The target is the reverse transcriptase/retrotransposon-derived protein RNase H-like domain-containing protein from Austropuccinia psidii MF-1.

Target sequence (possibly a single domain): MAVDRVKAFESLKQALTTTPLLLMPDFKIPFKLYIDASRDGLGAALHQVQIIKDKPVEGPICFLSRKIKPTEARYGASQMECLCIVWALEKLNYFLGGCVF

Starting nanobody, numbered sequentially along the chain: QVQLVESGGGSVQAGGSLRLSCVASGDTGGIATVGWFRQAPGKEREGVAALSLGDGKPYYADSVKGRFTVSLDNAKNTVYLQMNSLKPEDTALYYCAASSIEFDGPSLERLYAYWGQGTQVTVSA

The predicted pose of the binder on its target:
């Protein structure tokens, strides 16, 4: 009984301490934008490639997601990608503000 | 602060080739993606090709895939669009555009802050 609870507790501690490393944004270098649009939802990830311990490391700055609205379910694939890009640019304005018109 | 100048346009018969050049000048250190767009008479401007300068990954619209190639010459600060097997449907004003966002998906005009004046490509039957 005690062994199973200790093992479960250690597994939870590992999950909480091994979450993906998010990079602090460096506003002096370009951001990299990833878009993923589907019938299930819209997703975006903002990355950068930074020099960490003398090596280039690509990592995430932040992630966004939202559900598709009922009125959007009829969109084609290209319309869904455009919607995702526009939505991502609006939500990521803090990082990308000078690049969006 | 960034100026883009296209060149290499002209007239060619169907089946021919042209190479467009886009020379960037000014404060170019922040450019992360260069795209090629075109606008045919009476039509909306559409993305044709793009090159992510970070990883060198190209993107092509389906209508030009296999016929057009985008490339970079760092020494000359120039991006090229090699257009082969040209068709009358490729007739358009071609624009070079630049973005400070590295992006490897469909080219959308809203991603691009800097634009050239365009160079005319005419493909006769």
């Amino acid at each position: 009984m005690a062994v199973d609870r200790v093992k479960a507790f250690e597994s939870l501690k590992q999950a909480l301490t091994t979450t993906p490393l998010l990079l602090m944004p460096d506003f002096k270098i370009p951001f990299k934008l990833y878009i993923d649009a589907s019938r299930d939802g819209l997703g975006a990830a903002l990355h950068q490639v930074q020099i960490i311990k003398d090596k280039p490391v690509e990592g995430p700055i932040c992630f966004l997601s939202r559900k598709i609205k009922p009125t959007e379910a009829r969109y084609g694939a290209s319309q869904m990608e455009c919607l995702c890009i526009v939505w991502a640019l609006e939500k990521l304005n803090y990082f990308l503000g000078g690049c969006v018109f | 602060q960034v100026q883009l100048v296209e060149s290499g346009g002209g007239s060619v018969q169907a089946g021919g080739s042209l190479r467009l050049s886009c020379v960037a000048s000014g404060d170019t250190g922040g450019i992360a993606t260069v795209g090629w767009f075109r606008q045919a008479p009476g039509k909306e401007r559409e993305g044709v090709a793009a090159l992510s300068l970070g990883d060198g990954k190209p993107y092509y619209a389906d209508s030009v895939k296999g016929r057009f190639t985008v490339s970079l010459d760092n020494a000359k600060n120039t991006v090229y669009l090699q257009m082969n097997s040209l068709k009358p449907e490729d007739t358009a004003l071609y624009y070079c555009a630049a973005s400070s966002i590295e992006f490897d998906g469909p080219s959308l005009e809203r991603l691009y802050a800097y634009w050239g004046q365009g160079t005319q490509v005419t493909v006769s039957a």

The structures and the direction of every binding change are computed predictions, with no measurement to confirm them.

The first variant carries D55A in the binder's CDR2 and F103N and D104F in CDR3, and predicted affinity falls sharply from the start. Originally, binder D55 forms a salt bridge with target K32, F103 rests against target L33, and D104 grazes target L33 and Y34. The variant cannot be placed reliably, so its contacts are unknown. Losing both a charge pair and a hydrophobic contact may be responsible. The starting design remains the running best.

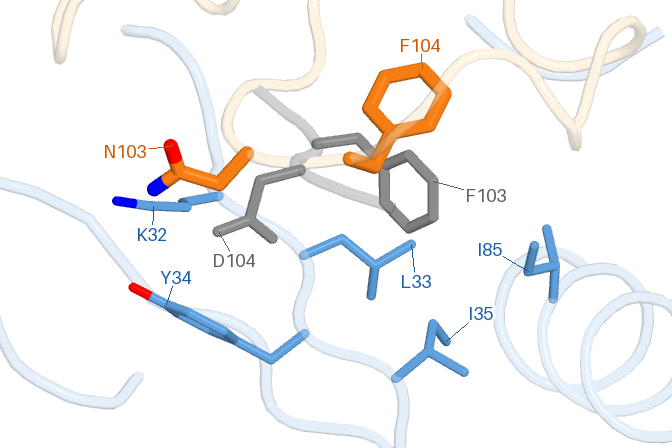
D104F and F103N laid onto the earlier pose near target K32, L33, Y34, I35 and I85, with old side chains gray, new ones orange and target residues blue. These views use one predicted model apiece and draw its polar contacts as dashes; the text follows the consensus of the predictions, so the two can differ.

With D104K, Y112R and A113R, all in CDR3, predicted affinity is far lower. Binder D104 has only a marginal contact to lose and Y112 no steady one, while A113 lies against target F101. No dependable pose emerges. A long, charged arginine may fit poorly beside that phenylalanine, though the added positive charge across the loop could also matter.

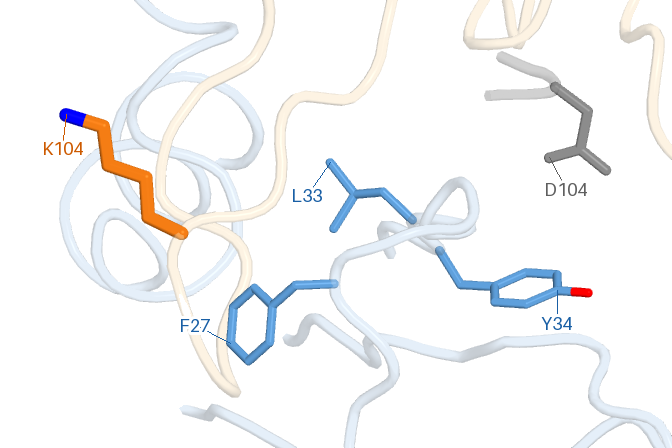
D104K laid onto the earlier pose, beside target F27, L33 and Y34.

Next come G29S and G30I in CDR1 with S100N in CDR3, and predicted affinity rises sharply. Neither glycine has a steady contact, whereas S29 hydrogen bonds to the backbone of target K28 and I30 leans on the same residue. Binder S100 only skims target P30 and C99, but N100 makes a backbone-to-backbone hydrogen bond with target F31, bonds to the backbone of target F95 and G97, and contacts target L96.

The pose shifts too: binder P106 gains contact with target I85, binder L111 loses it, and the D55 salt bridge disappears. Short polar side chains probably suit the target's exposed backbone, although the mutations cannot be credited separately. All three are carried forward in the new running best.

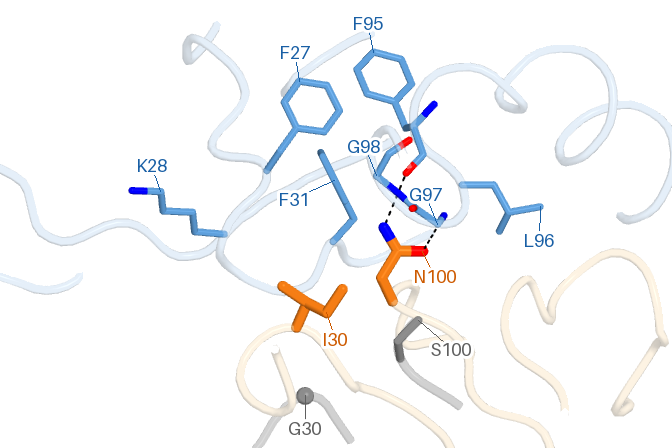
S100N and G30I with target K28, F31, F95, L96 and G97.

On that background, S29Y, D104V and R110K make predicted affinity fall steeply. They replace the serine bonded to target K28, an aspartate that brushes target M1, and an arginine that now lies against target L89 and forms a salt bridge with target E90. The new pose is too uncertain to read. Since lysine keeps the charge, the bulky tyrosine is a reasonable suspect, but it is not tested alone.

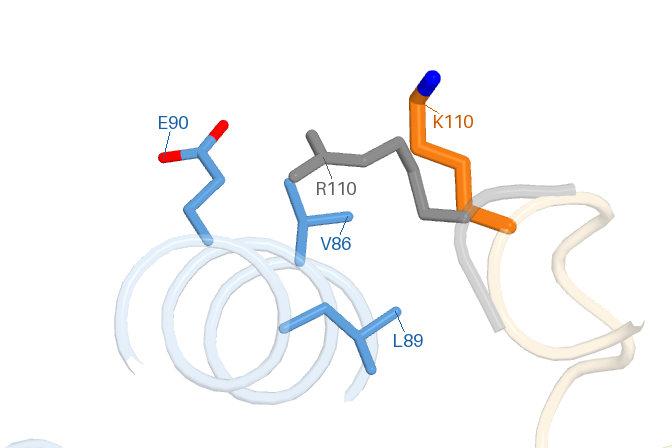
R110K beside target V86, L89 and E90.

Predicted affinity for S29A, F103H and L108F is lower than for the running best. Alanine has no hydroxyl, and the bond to target K28 is lost. Binder H103 keeps the phenylalanine's contacts with target I35 and I85 but drops target L33, while F108 adds target C82 to the leucine's contact with I85. The missing bond and a more polar ring on a hydrophobic patch may outweigh that addition.

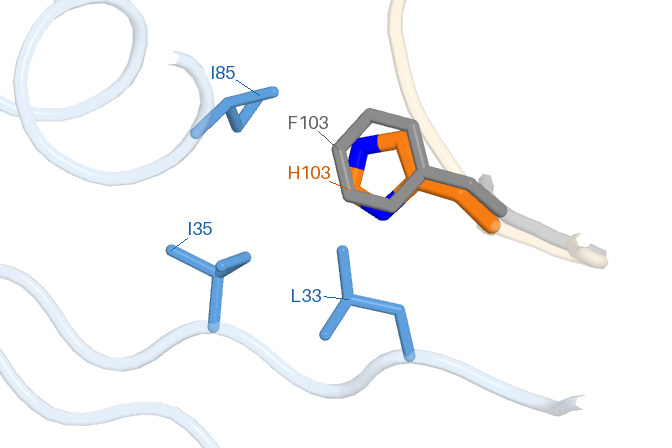
F103H with target L33, I35 and I85.

When I30T, S99G and R110E are combined, predicted affinity falls. Binder T30 still meets target K28, and position 99 has no steady contact either way. E110 gives up the salt bridge to target E90 and only grazes target V86 and L89. Elsewhere, binder N100 loses target F95 and L96, while P106 and L108 pick up target E81 and C82. An acid near E90 or a more flexible loop could explain the decline.

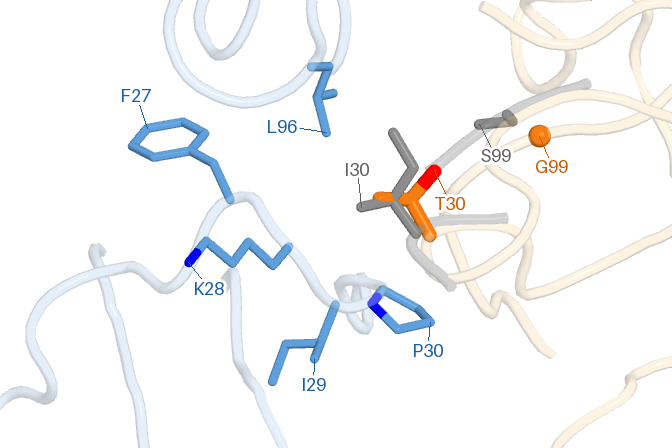
I30T and S99G near target K28, I29, P30 and L96.

The variant with S107I, L108Y and R110A has higher predicted affinity. Where binder L108 touches only target I85, Y108 lies along target E81, C82 and I85 and hydrogen bonds to E81. Tyrosine plausibly suits this helix, offering a ring for its nonpolar surface and a hydroxyl for the glutamate, though its effect is not isolated. Binder position 107 makes no steady contact before or after, and A110 surrenders the salt bridge to target E90.

Binder L111 also regains target I85, while N100 loses its bond to target F95 and its packing against L96, and F103 loses target L33. This variant becomes the running best, with all three mutations kept.

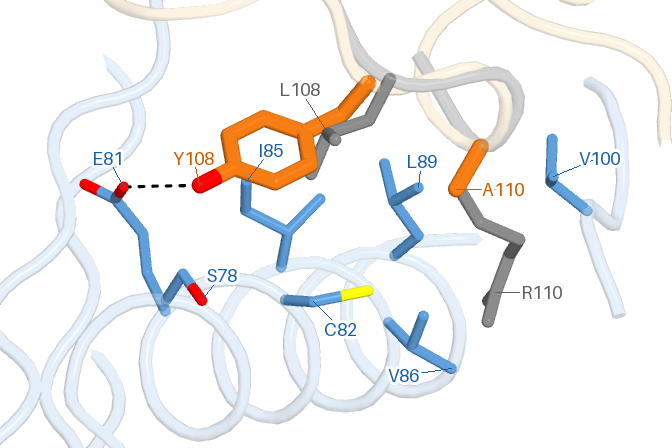
L108Y and R110A, with the old binder laid onto the new pose, near target E81, C82, I85, V86 and L89.

S29I, E102D and L111D give much lower predicted affinity. In the running best, binder S29 bonds to target K28, E102 pairs its backbone with target F31 and L33, and L111 sits against target I85 and L89. The variant has no trustworthy pose. Likely liabilities are the missing serine hydroxyl and an aspartate facing hydrophobic side chains, where it would have to shed water without gaining a partner.

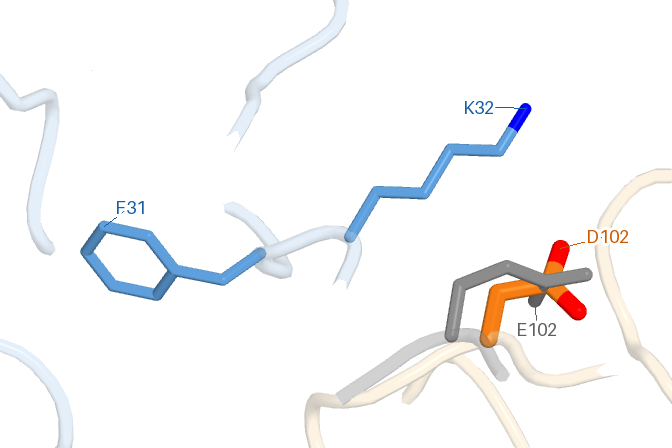
E102D laid onto the earlier pose, next to target F31 and K32.

With T33V, S52R and A110R, predicted affinity is essentially unchanged. Binder positions 33 and 52 have no steady contact in either form. The restored R110 settles against target V86, which alanine only brushes, and binder E102 gains a salt bridge with target K32. These added contacts bring no evident benefit, and the running best stays as it is.

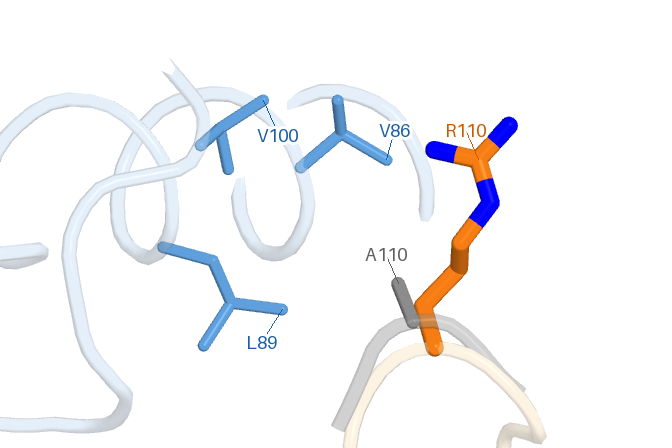
A110R with target V86, L89 and V100.

After S29E, I30F and A110F, predicted affinity falls a long way. Binder F110 covers target C82, I85, V86 and L89, much more than alanine reaches, and F30 keeps contact with target K28. However, E29 loses the bond to the K28 backbone, binder N100 loses its backbone pairing with target F31, and Y108 no longer packs against target E81. Extra hydrophobic contact apparently does not compensate for those losses.

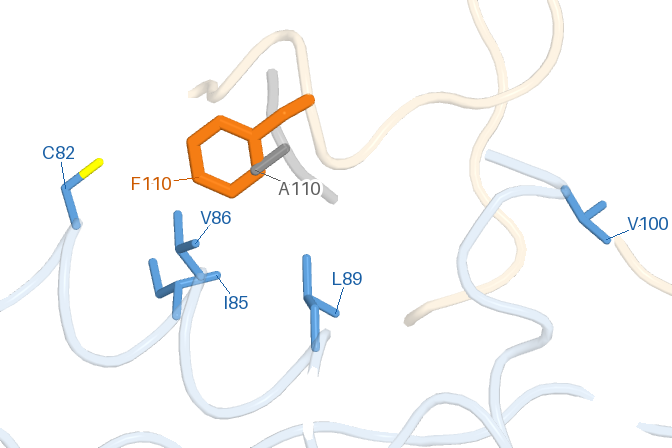
A110F among target C82, I85, V86, L89 and V100.

I31F, E102W and A110L leave predicted affinity about level, so they are not adopted. Binder position 31 skims target P30 with either side chain, and L110 reaches target I85. W102 retains the glutamate's backbone bonds to target F31 and L33 and its contact with K32, adding target Y34. Tolerance of so large a swap suggests that position 102 works mainly through its backbone.

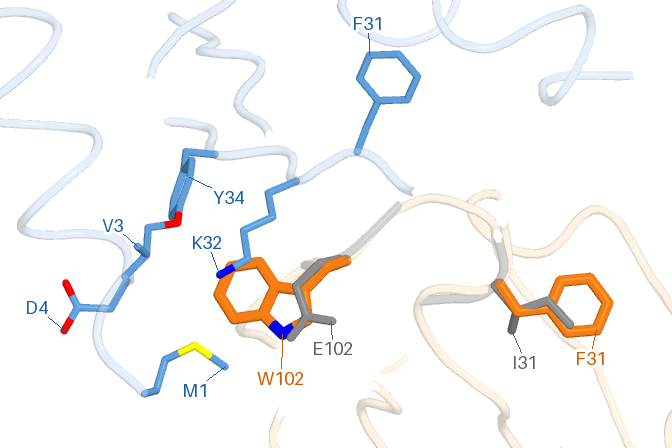
E102W and I31F with target M1, V3, D4, F31, K32 and Y34.

For S29Y, Y108S and L111I, predicted affinity is far lower. Binder Y29 fails to keep the bond to target K28. S108 barely reaches target I85, giving up the tyrosine's contacts with E81 and C82, and I111 only grazes target I85 and L89, where leucine fits closely. The pose moves and binder I30 comes off target K28. The binder seems to loosen at the target's loop and helix together.

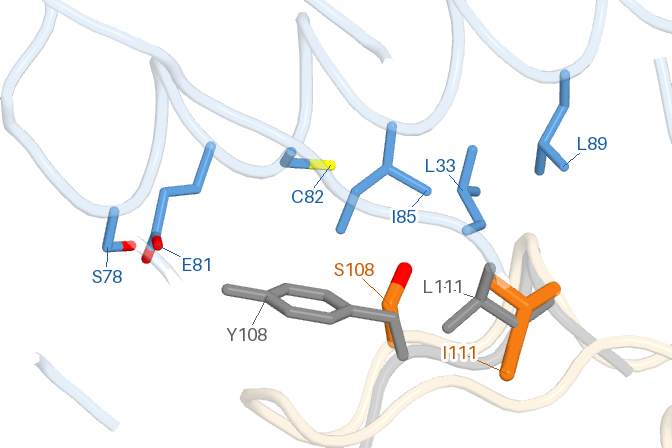
Y108S and L111I beside target E81, C82, I85 and L89.

Predicted affinity falls with I30L, E102D and A110L. The mutated residues' own contacts do not explain it: L30 still meets target K28, D102 keeps the backbone bonds to target F31 and L33, and L110 gains target I85. The unchanged binder S29 does lose its bond to K28, so the cost may be an indirect disturbance of CDR1.

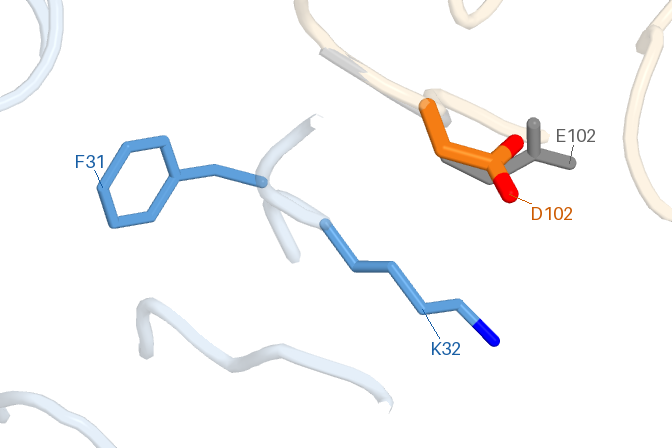
E102D beside target F31 and K32.

Combining I101R, E102D and L111V produces a large fall in predicted affinity. In the running best, binder I101 nestles against target L33 and L96, next to the backbone pairing made by E102, and L111 covers target I85 and L89. The new contacts cannot be assigned with confidence. Arginine would bring a charge into a hydrophobic spot, and valine may be too short to reach the helix.

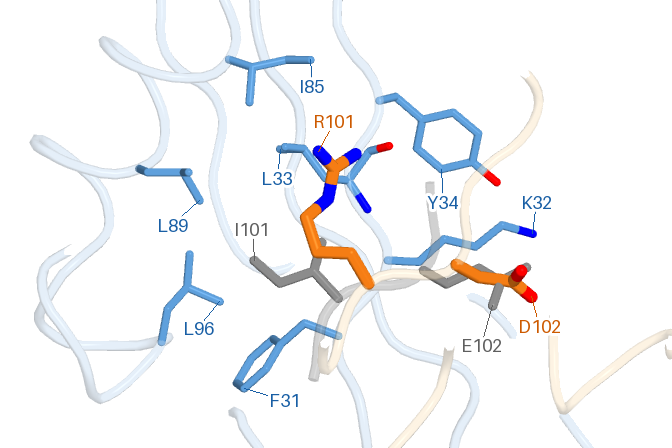
I101R and E102D laid onto the earlier pose, near target F31, K32, L33 and L96.

N100I, I101R and A110F yield far lower predicted affinity. Binder N100 bonds to the backbone of target F31 and L96 in the running best, and an isoleucine side chain cannot form hydrogen bonds. The hydrophobic I101 again becomes charged, and the lightly touching A110 becomes bulky. With no reliable pose, the cause stays open, though both variants containing R101 fare badly.

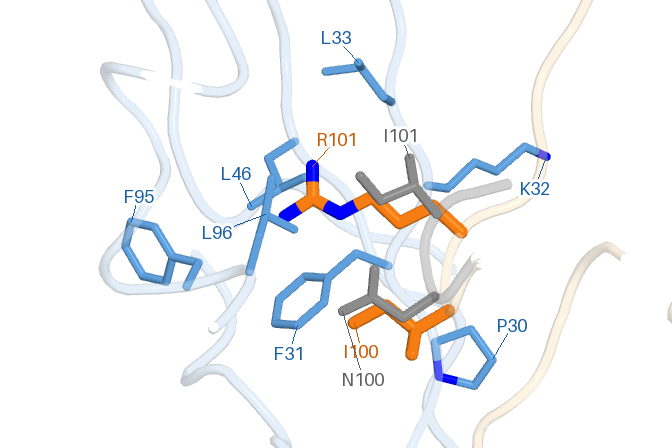
I101R and N100I laid onto the earlier pose, with target P30, F31, L33, F95 and L96.

With I31L, A32M and F103V, predicted affinity falls heavily. Beforehand, binder A32 sits against target P30, I31 brushes that proline, and F103 spans target I35 and I85. The modelled variant finds no convincing placement. Methionine may crowd a space that fits alanine, and valine probably cannot bridge the target's strand and helix as the ring does.

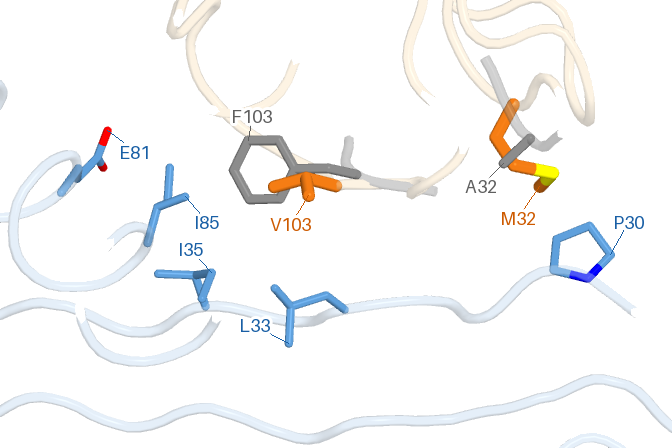
F103V and A32M near target P30, L33, I35, E81 and I85.

The aromatic set I30F, A32F and N100W makes predicted affinity much lower. It replaces the binder residues that contact target K28 and P30 and bond to target F31 and L96. The resulting pose is uncertain, so crowding around this target loop is only an inference, but it fits the poor result of both variants that enlarge binder A32.

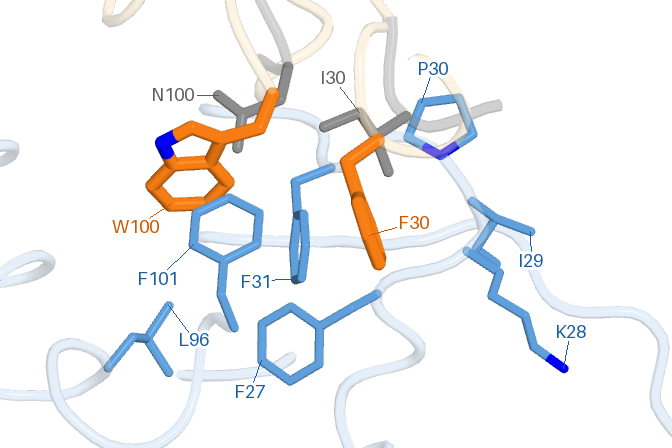
N100W and I30F with target F27, K28, P30, F31 and L96.

With N100W, I101Y and F103Y, predicted affinity is lower. Binder W100 keeps the backbone pairing with target F31, bonds to the backbone of target I29 in place of L96, and contacts target F27, P30 and V100. Y101 keeps target L33 and trades L96 for target F31, L46, L89 and L92. Y103 holds target I35 and I85 and adds a hydrogen bond to target E81. These broader contacts do not explain the decline, which might reflect strain or the cost of burying polar groups.

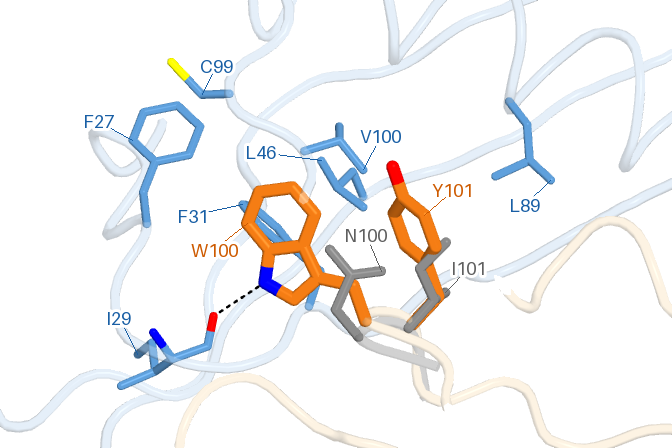
I101Y and N100W among target F27, I29, F31, L46, L89 and V100.

S29Q, N100Y and F103W bring a steep fall in predicted affinity. Binder Q29 loses the serine's bond to target K28. Y100 still pairs with target F31 and touches target F101 but drops the bond to L96, and W103 keeps target I85 while losing I35. Binder I101 also loses target L96, and E102 its backbone bond to target L33, suggesting that the larger rings push CDR3 out of alignment with the target's strand.

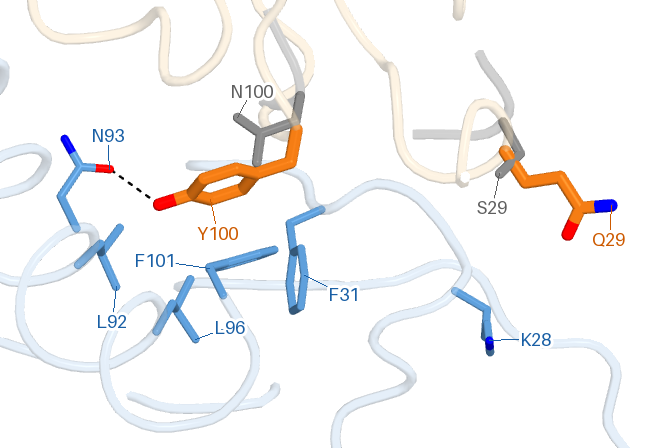
N100Y and S29Q near target K28, F31, L96 and F101.

The best design overall carries G29S, G30I, S100N, S107I, L108Y and R110A. Its predicted affinity is far higher than the starting nanobody's, and its interface is modelled with confidence.

Final sequence: QVQLVESGGGSVQAGGSLRLSCVASGDTSIIATVGWFRQAPGKEREGVAALSLGDGKPYYADSVKGRFTVSLDNAKNTVYLQMNSLKPEDTALYYCAASNIEFDGPIYEALYAYWGQGTQVTVSA

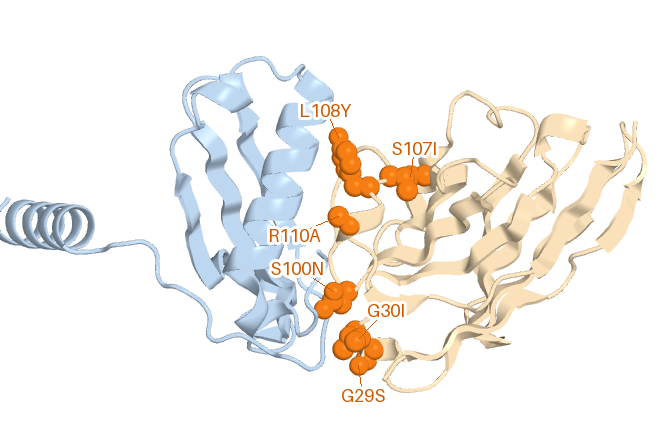
The whole final complex, with the target pale blue, the binder pale orange and the side chains that differ from the start as orange spheres.

The predictions favor a binder that holds the target's K28 to F31 loop, the adjoining strand and the E81 to L89 helix together. Because the mutations come in groups, the preferences at single positions are inferences. In CDR1, the favored residues are serine at 29 to bond to the backbone of target K28, isoleucine at 30 against that lysine, and a small alanine at 32 beside target P30. Every variant that replaces binder S29 has lower predicted affinity.

In CDR3, the predictions favor asparagine at 100 and intact backbone pairing from positions 100 and 102 to target F31 and L33. Hydrophobic side chains surround this pairing: binder I101 against target L33 and L96, F103 across target I35 and I85, and L111 on target I85 and L89. Tyrosine at 108 adds both packing and a hydrogen bond at target E81. There is some freedom at binder position 102, where glutamate and tryptophan appear in comparable designs, and at 110, where alanine, arginine and leucine do.

The changes to avoid, on these predictions, are charges at binder positions 101 and 111, small side chains at 103 and 108, and bulk at 29, 32 and 100. Extra contact is a poor trade when it disturbs the hydrogen bonds to this target's backbone.